# An antibody interface on a DUF5655 protein

The target is a DUF5655 domain-containing protein from Desulfovibrio, and the sequence shown may be just one domain of it.

Target sequence: MNNSQQEFEAFLQAWEEDQLKLKPYCLKLYETLKQNQQIIFDYKARPNVSYSLRASFTQAKGKFSSRPLFVLLDIIDDEPESRWLSVCFYADMINDQDELGDFVPKGLLGEDALCFNLDEENANLLEYVVKRLNEAINNAK

The binder is an antibody Fv, with heavy-chain and light-chain variable domains. Residues are numbered sequentially along each chain shown, not by an antibody convention.

Starting design: VH: QVQLQESGPGLVAPSQSLSITCTVSGFSLTDYIVNWVRQPPGKGLEWLGMISYDGSIYYNSALKSRLSISKDNSKSQVFLKMNSLHTDDTARYYCARTRRLGMDYWGQGTTVTVSS VL: DIVLTQSPASLSASVGETVTITCRASGNVDLYVAWYQQKQGKSPQLLVYYAARLADGVPSRFSGSGSGTQYSLKINSLQPDDFGSYYCQHQDLPRTFGGGTKLEIK

Backbone model:
């Protein structure tokens, strides 16, 4: 576990329950990523703005191996009772069949992105995003 | 529902100080960030600073030495003070709430003219 | 501090046309870009935040795009009510605004 991962886990420990109750959603996404020991994390804290977690593989080999990340998780922090999540993927690494993501042209390091907003209680959307996360993990190897 | 309203002096002499009050309703200052933004006549928007829900204060780097932002949560008021006024400080001054990183509600603004 | 350079500074277009306004940042701003519309004599109104997310009540003919240092606002099928000034804004700290783009009816 590197310094960024330790700092992110400290942030999670310090995150108190809020009105939207999205901390469990963040934990689910993070635990999904942690299951793969080859995934490394880059964490950046921006108090009063956001907390960002980027995930990558240490030795990616496939079609997308030149990309410095395969998913970006932002925790938006400008309302103390209503933190919400944005989960961004490269659009060509996932299949957004139900069109639940926001398409962002050039939105991820100059390439097209699909970003999912978890900003209210919606267990079906969380499960959908977890499936997309597993697709991205599989493609990023 | 959500409203912000600025109240300021109108006309101020150079070298004096400007004080503007932003009175908010429909939300609590312990829950939201409030920004100060100005617009000189015929020109663009300039961010001056903000005060966060937790009381943290951030300023425009170029104006920092002349600015002071504070608030009174119980009165639902945010205050802007600017010292050592120049005629270039003539502008419409706005307060605006931040939600989801965007300034989603703005006051109508108050015009301050700095002239002798 | 991040400097945002908007282009064009002014633009003339007809109702029904599609226009694109660009915003270039002096350094990486990581999707933290908002767009505002300001009509003559009125306060600014939020259109887009987090690069591409539409604010409540904003028509889908507005769209944002970009990452890193390059951002755009696209307005499809211009309506009479769309004419005015547009500003991009860096949403991290310290916040900064672009210089603005005036959109006028042709």
């Amino acid at each position: 576990m590197n310094n960024s991962q330790q700092e992110f886990e400290a942030f999670l420990q310090a995150w108190e329950e809020d009105q939207l109750k999205l901390k469990p959603y963040c934990l689910k996404l993070y635990e999904t990523l942690k299951q793969n020991q080859q995934i490394i994390f880059d964490y950046k804290a921006r108090p009063n703005v956001s907390y960002s977690l980027r995930a990558s593989f240490t030795q990616a080999k496939g079609k997308f191996s030149s990309r410095p990340l395969f998913v970006l998780l932002d925790i938006i922090d400008d309302e103390p009772e209503s933190r919400w999540l944005s989960v961004c993927f490269y659009a060509d690494m996932i299949n957004d069949q139900d069109e639940l993501g926001d398409f962002v042209p050039k939105g991820l390091l100059g390439e097209d992105a699909l970003c999912f907003n978890l900003d209210e209680e919606n267990a079906n959307l969380l499960e959908y995003v977890v499936k997309r996360l597993n697709e991205a993990i599989n493609n990023a190897k | 529902q959500v409203q912000l309203q600025e109240s300021g002096p109108g006309l101020v002499a150079p070298s004096q100080s400007l004080s503007i009050t932003c009175t908010v309703s429909g939300f609590s200052l312990t829950d939201y960030i409030v920004n100060w933004v100005r617009q000189p006549p015929g020109k663009g928007l300039e961010w001056l600073g903000m005060i966060s829900y937790d009381g943290s204060i951030y300023y425009n780097s170029a104006l920092k030495s002349r600015l002071s932002i504070s608030k009174d949560n119980s009165k639902s008021q945010v205050f802007l003070k600017m010292n050592s006024l120049h005629t270039d400080d003539t502008a419409r001054y706005y307060c605006a709430r931040t939600r989801r990183l965007g300034m989603d509600y703005w006051g109508q603004g108050t015009t301050v003219t700095v002239s002798s | 501090d991040i400097v945002l350079t908007q282009s064009p500074a002014s633009l003339s277009a007809s109702v029904g046309e599609t226009v694109t306004i660009t915003c270039r940042a002096s350094g990486n701003v990581d999707l933290y870009v908002a767009w505002y519309q300001q009509k003559q004599g009125k306060s600014p109104q939020l259109l887009v935040y987090y690069a591409a997310r539409l604010a409540d009540g904003v028509p889908s003919r507005f769209s944002g795009s970009g990452s890193g240092t390059q951002y755009s606002l696209k307005i499809n099928s211009l309506q009479p009510d769309d004419f005015g000034s547009y500003y991009c804004q860096h949403q991290d700290l310290p916040r900064t605004f672009g210089g603005g783009t005036k959109l006028e009816i042709k």

The site on the target includes strands carrying R46, R54, D74, I76 and W84, an acidic loop from D77 to E81, and loops carrying N48, P105 and D119. All structures and binding effects described here come from computation, not measurement. Each step changes the baseline, meaning the best design so far, and is judged against it.

## The acidic loop and the neighbouring strands

Step 1 changes Y to L at heavy-chain position 53 and Y to K at light-chain position 32. This form of the binder is predicted to grip the target far less tightly, and the baseline stands.

In the baseline, heavy-chain Y53 hydrogen-bonds to the target's N48 and D77 backbone while resting against D78 and P80. Light-chain Y32 hydrogen-bonds to the target's R46, S50, S52 and D74. Leucine has no hydroxyl, and lysine replaces a rigid ring with a flexible positive charge near R46. Either could be costly, but the variant cannot be placed reliably on the target, so its contacts are unknown.

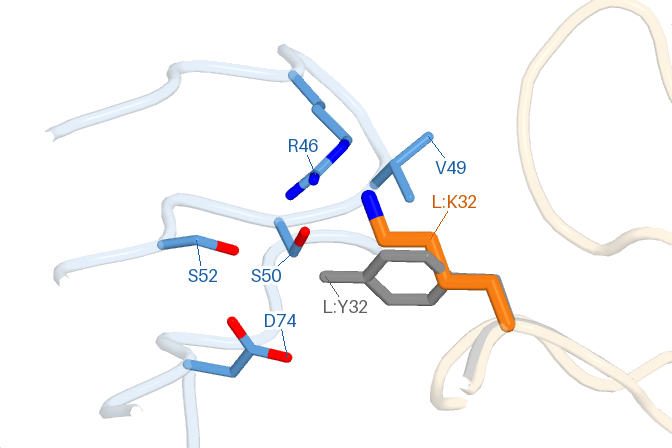
Y to K at light-chain position 32, laid onto the baseline pose near target R46, S50, S52 and D74, with the old side chain gray, the new one orange and target residues blue. Here and below, any dashes link polar atoms that lie close in one sampled model; the text goes by what most predictions agree on, which may be fewer bonds.

Step 2 concerns R to H at heavy-chain position 99, and predicted binding improves. The variant becomes the baseline.

The arginine lies against the target's E79 and forms a salt bridge with it, whereas the histidine makes a hydrogen bond. Elsewhere, heavy-chain Y58 settles against the target's N48, and light-chain D92 against R46. A full positive charge seems unnecessary here, perhaps because a shorter, less flexible donor meets E79 with less loss of freedom.

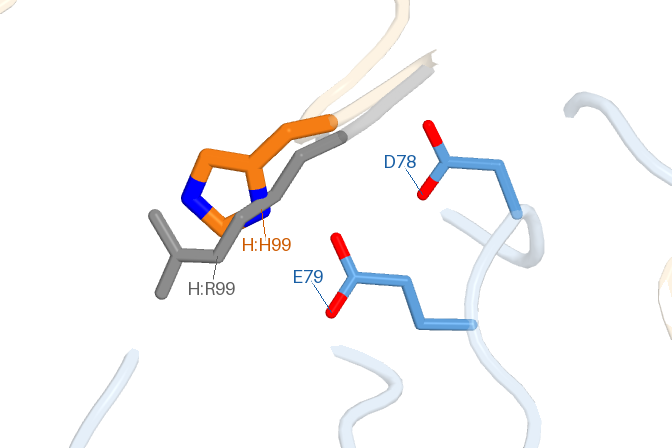
R to H at heavy-chain position 99, beside target D78 and E79.

In step 3, A to S at light-chain position 52 and Q to A at light-chain position 91 probably leave binding about as tight, by the model's estimate. Neither substitution is kept.

Serine rests on the target's V104 as alanine does, and position 91 only grazes the target's V49 in either form. Modest contact shifts elsewhere bring no net benefit. Both positions appear to accept these small side chains, although opposing effects could cancel.

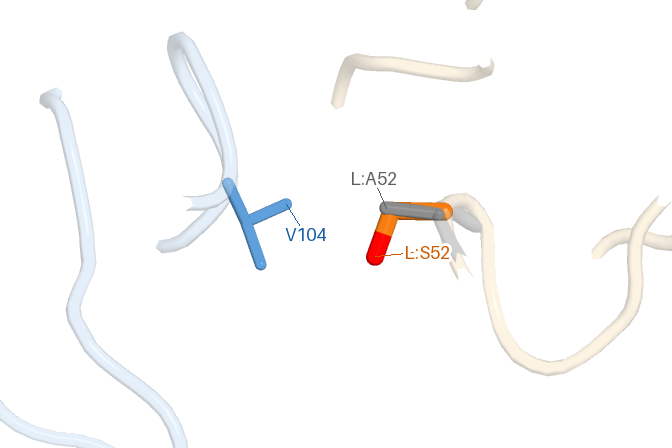
A to S at light-chain position 52, beside target V104.

Step 4 changes S to A at heavy-chain position 52 and T to D at heavy-chain position 98. This binder is expected to bind more avidly than the baseline, and both substitutions are carried forward.

Position 52 trades a hydrogen bond to the target's N48 for simple packing. Position 98 still lies against the target's D78, but now brings a like charge close to it, which is normally unfavorable. Meanwhile, heavy-chain Y32 gains a hydrogen bond to the target's E79, and heavy-chain Y53 gains bonds to N48 and the D77 backbone. Better seating of these tyrosines may outweigh the repulsion, but neither substitution can be credited alone.

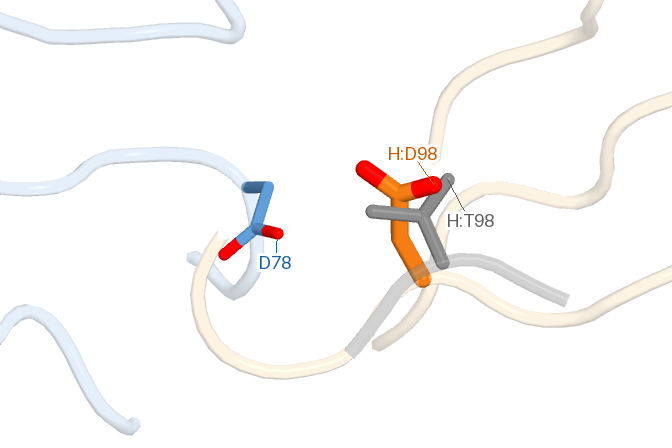
T to D at heavy-chain position 98, beside target D78.

Step 5 changes D to S at heavy-chain position 31. The serine form is predicted to grip the target about as tightly, so aspartate stays.

The aspartate only skims the target's acidic loop, from D78 to E81. Serine removes a negative charge and adds a hydrogen bond to E81, which looks helpful on paper. At the rim of an interface, however, water competes for such bonds, and this may explain the lack of gain.

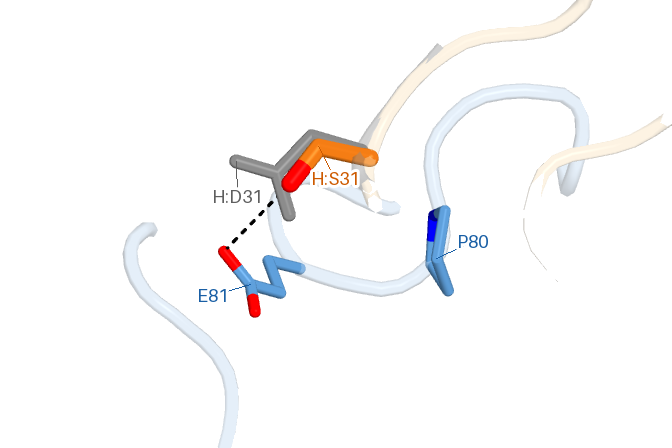
D to S at heavy-chain position 31, beside target P80 and E81.

## Heavy-chain loops H2 and H3

Step 6 introduces G to R at heavy-chain position 102, and computed binding worsens greatly. The substitution is dropped.

The glycine sits in CDR-H3 and makes only glancing contact with the target's D78. The variant yields no dependable bound structure, so contacts cannot explain the loss. A large, charged side chain may be hard to accommodate among the neighbours it has in this baseline.

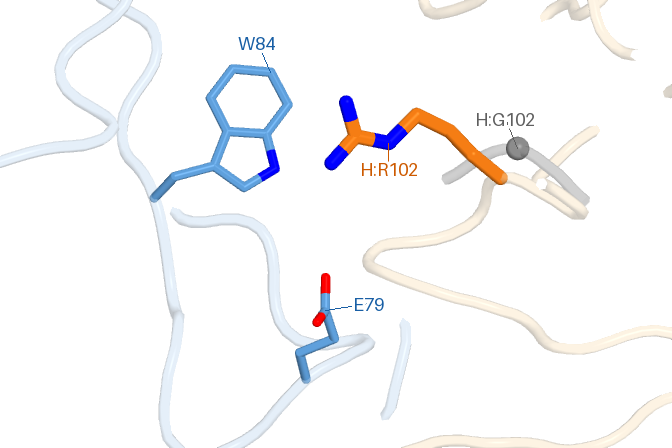
G to R at heavy-chain position 102, laid onto the baseline pose near target E79 and W84.

In step 7, D to N at heavy-chain position 54 and A to S at light-chain position 52 leave the modelled binder holding the target far less tightly. Both are discarded.

Heavy-chain D54 hydrogen-bonds to the target's N48, whereas asparagine scarcely reaches it. The light-chain serine again keeps its contact with the target's V104. Because that serine was tolerated in step 3, suspicion falls on the asparagine, whose amide is a weaker acceptor than a carboxylate. The baseline and accompanying substitution differ, however, so this remains an inference.

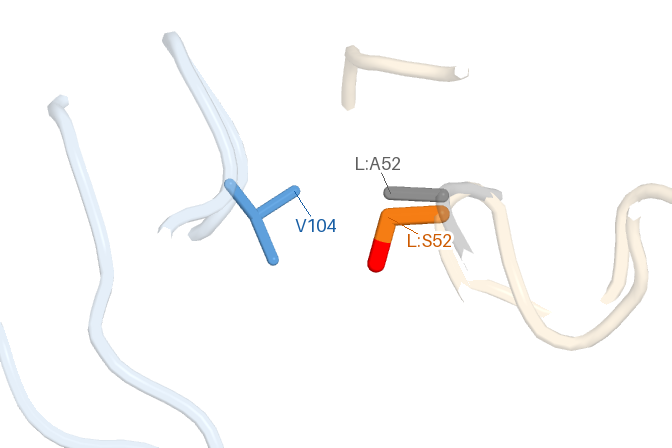
A to S at light-chain position 52, shown with target V104.

Step 8 changes R to N at heavy-chain position 100. This binder is expected to bind far less avidly than the baseline, which keeps its arginine.

Heavy-chain R100 lies against the target's W84 and reaches D119, where it both packs and forms a salt bridge. Asparagine preserves the backbone hydrogen bond to D78 and still touches W84, even adding a hydrogen bond there, but it loses D119. Heavy-chain Y58 also loses packing against N48. This single substitution suggests that a short polar group cannot replace arginine's combination of reach, surface and charge.

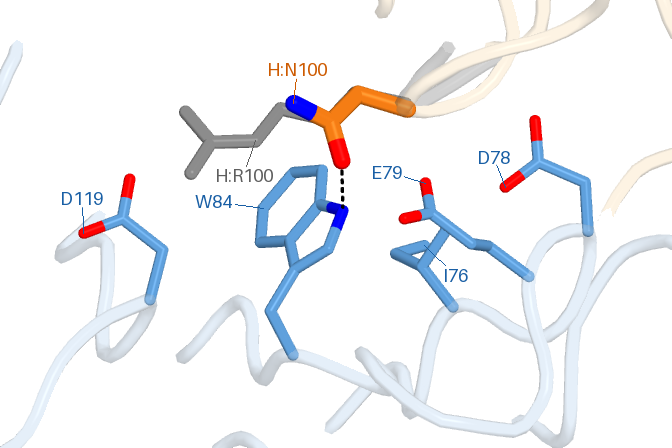
R to N at heavy-chain position 100, among target I76, D78, E79, W84 and D119.

## The strand surface and its borders

Step 9 changes Y to D at light-chain position 50 and R to I at light-chain position 53. This form is predicted to grip the target much less tightly and is set aside.

Light-chain Y50 covers the target's D74, I76, W84 and S86 and hydrogen-bonds to D74. Light-chain R53 lies against N117 and pairs with D119. No trustworthy complex emerges for the variant. Plausibly, aspartate covers too little surface and repels D74, while isoleucine offers D119 no partner, but these effects cannot be separated.

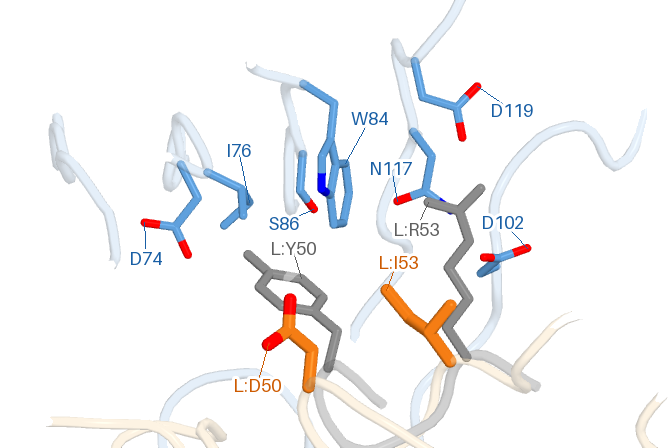
Y to D at light-chain position 50 and R to I at light-chain position 53, laid onto the baseline pose near target D74, W84, N117 and D119.

Step 10 combines R to W at heavy-chain position 100 with R to A at light-chain position 53, and predicted binding worsens sharply. The baseline is unchanged.

Both arginines form salt bridges with the target's D119, and neither replacement is charged. The variant's position on the target is too uncertain to assign contacts. Leaving D119 without either partner is a plausible cause, consistent with step 8, and the bulky tryptophan may also fit poorly.

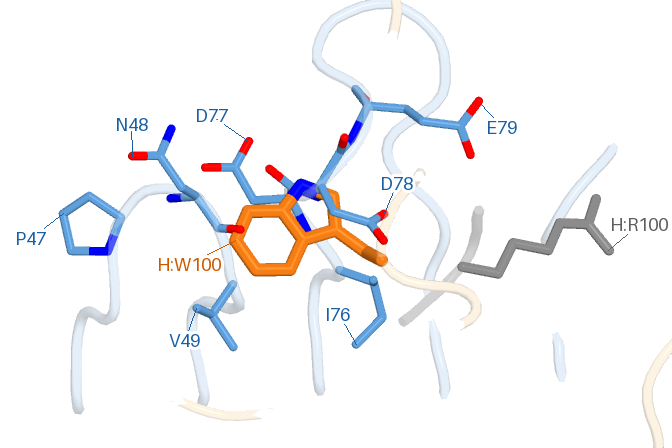
R to W at heavy-chain position 100, laid onto the baseline pose near target N48, V49, I76 and D78.

In step 11, D to N at heavy-chain position 98 and R to S at light-chain position 95 probably tighten binding, according to the model. Both enter the baseline.

Asparagine is nearly the size of aspartate, but it can donate a hydrogen bond to the target's D78, and this bond replaces the meeting of like charges. Light-chain R95 only brushes the target's N48, and serine makes no lasting target contact. Light-chain Y50 gains a hydrogen bond to S86, while heavy-chain A52 and Y58 lose packing against N48. Relief of repulsion is an attractive explanation, though the serine may contribute too.

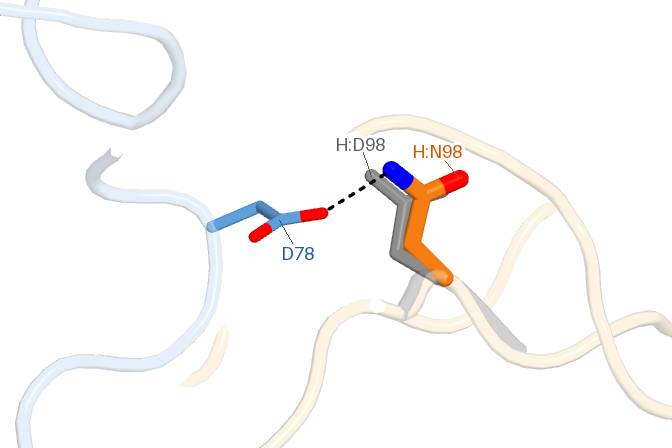
D to N at heavy-chain position 98, beside target D78.

Step 12 changes Y to F at light-chain position 32 and Y to K at light-chain position 50. This binder is expected to bind far less avidly than the baseline, so both tyrosines remain.

Phenylalanine still rests on the target's R46, S50 and D74. Lacking a hydroxyl, it loses the hydrogen bonds to those residues and to S52, and it no longer packs against V49. Lysine forms a salt bridge with D74 and keeps a bond to S86, but gives up W84. The new charge pair apparently cannot repay the combined loss of polar bonds and aromatic packing.

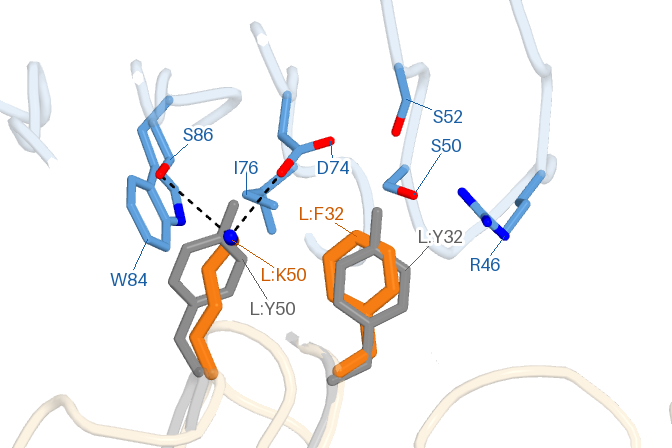
Y to F at light-chain position 32 and Y to K at light-chain position 50, with target R46, S50, S52, D74, W84 and S86.

## Around the heavy-chain contact patch

Step 13 repeats G to R at heavy-chain position 102. On the present baseline, the arginine form is predicted to grip the target about as tightly, and it is not adopted.

Like glycine, the arginine hardly meets the target's D78. Heavy-chain I33, A52 and Y58 gain packing against the target's N48, while heavy-chain H99 loses packing on E79, L101 loses V49, and R100 loses its salt bridge to D119. That bridge alone may therefore not account for the value of R100. Since step 6, heavy-chain position 98 and light-chain position 95 have changed, so tolerance of this arginine seems to depend on its surroundings.

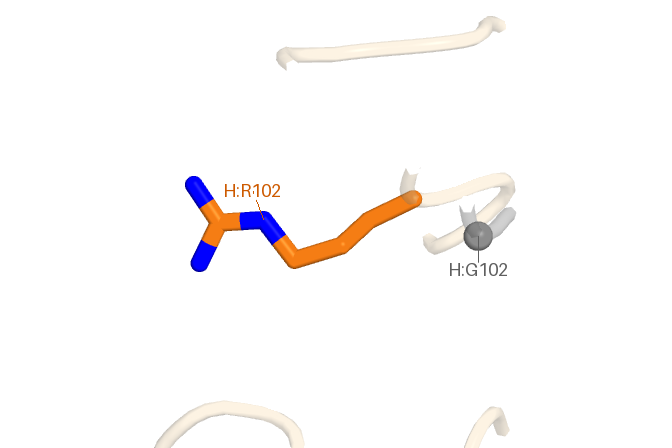
G to R at heavy-chain position 102, with no target residue close enough to be drawn.

Step 14 pairs D to R at heavy-chain position 54 with D to A at light-chain position 92, and computed binding worsens. Neither is retained.

The arginine abandons the hydrogen bond to the target's N48 and merely grazes P80. The alanine loses the salt bridge to the target's R46, and heavy-chain D31 now sits near the like-charged E81. Each substitution removes a specific polar contact, so either may be responsible. The contacts do not explain why this loss is milder than that of step 7.

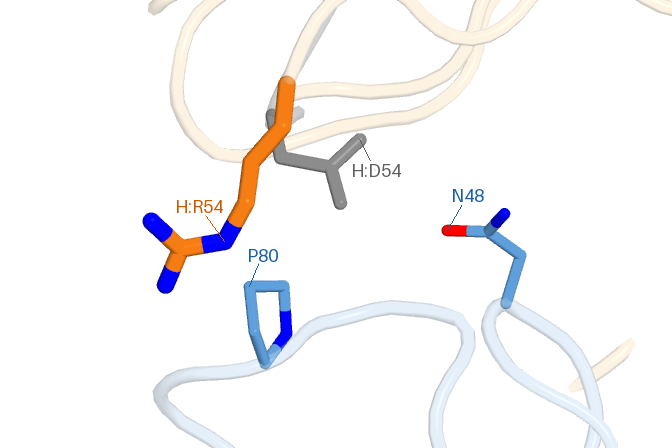
D to R at heavy-chain position 54, near target N48 and P80.

In step 15, Y to E at heavy-chain position 53 and L to R at heavy-chain position 101 leave the binder with much weaker predicted binding. The baseline stays.

Heavy-chain Y53 links the target's N48 to the acidic loop, and heavy-chain L101 nestles against V49, I76 and D78. The variant has no reliable bound arrangement. Glutamate would bring negative charge toward D77 and D78, while arginine would put a charge against a partly hydrophobic patch. Either mismatch could cause the loss.

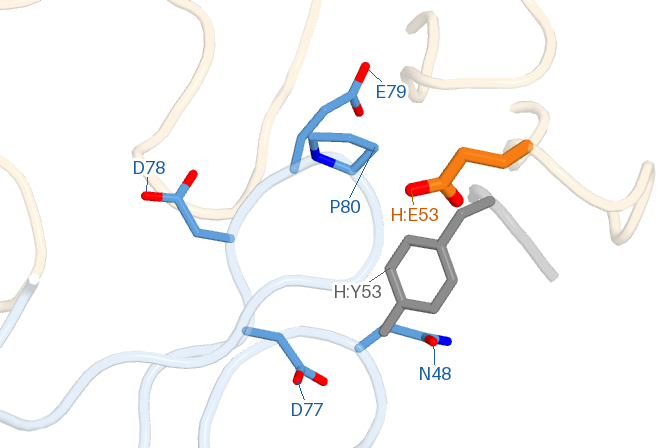
Y to E at heavy-chain position 53, laid onto the baseline pose near target N48, D77, D78 and P80.

Step 16 changes D to N at heavy-chain position 31 and Y to W at heavy-chain position 32. This binder is expected to bind about as avidly as the baseline, and neither substitution is kept.

Asparagine makes closer contact with the target's E81. Tryptophan keeps tyrosine's packing against E79 but loses its hydrogen bond, while heavy-chain R100 gains a backbone bond to E79. Together with step 5, this suggests a fairly forgiving edge of the interface.

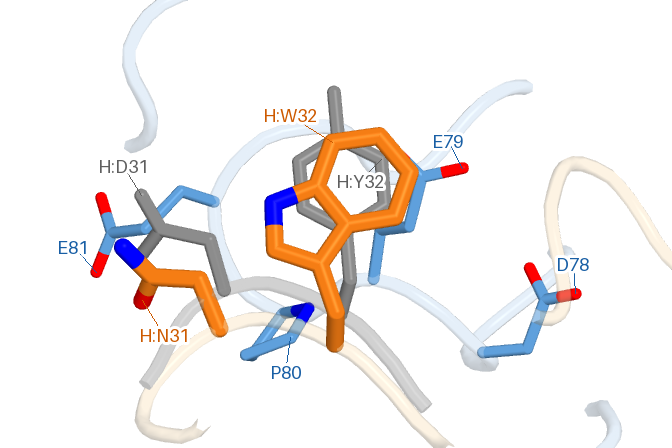
D to N at heavy-chain position 31 and Y to W at heavy-chain position 32, beside target D78, E79, P80 and E81.

## What the target asks of a binder

The best design is the one from step 11. It carries S to A at heavy-chain position 52, T to N at heavy-chain position 98, R to H at heavy-chain position 99 and R to S at light-chain position 95. Its predicted binding is far better than that of the starting design, and its interface is modelled with confidence.

Final design: VH: QVQLQESGPGLVAPSQSLSITCTVSGFSLTDYIVNWVRQPPGKGLEWLGMIAYDGSIYYNSALKSRLSISKDNSKSQVFLKMNSLHTDDTARYYCARNHRLGMDYWGQGTTVTVSS VL: DIVLTQSPASLSASVGETVTITCRASGNVDLYVAWYQQKQGKSPQLLVYYAARLADGVPSRFSGSGSGTQYSLKINSLQPDDFGSYYCQHQDLPSTFGGGTKLEIK

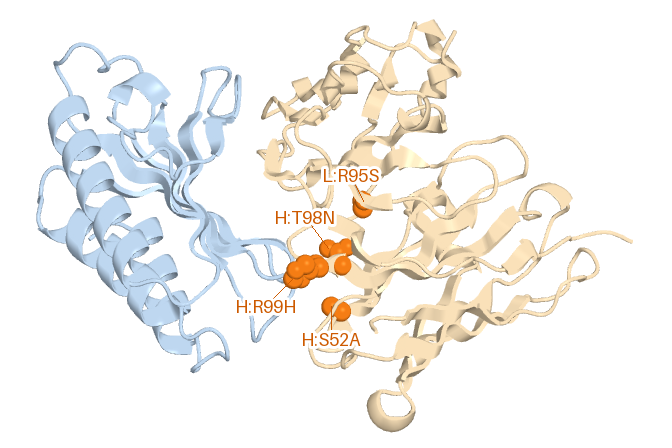
The whole final complex, with the target pale blue, the binder pale orange and side chains that differ from the start as orange spheres.

The predictions favor tyrosines that both pack and hydrogen-bond: light-chain Y32 and Y50 on the strands around the target's D74, and heavy-chain Y53 between N48 and the acidic loop. They also favor arginines at heavy-chain position 100 and light-chain position 53 facing D119, hydrophobic heavy-chain L101 against V49 and I76, and aspartates at heavy-chain position 54 for N48 and light-chain position 92 for R46. Of these, only heavy-chain R100 was tested alone.

Beside the target's D78 and E79, the predictions favor compact hydrogen-bond donors, namely heavy-chain N98 and H99. Substitutions at heavy-chain position 31 offer little, and arginine at heavy-chain position 102 is at best neutral. The changes to avoid, on these predictions, are shortening heavy-chain R100, stripping the target's D119 of its partners, and exchanging the central tyrosines for charged side chains, even when a new salt bridge results.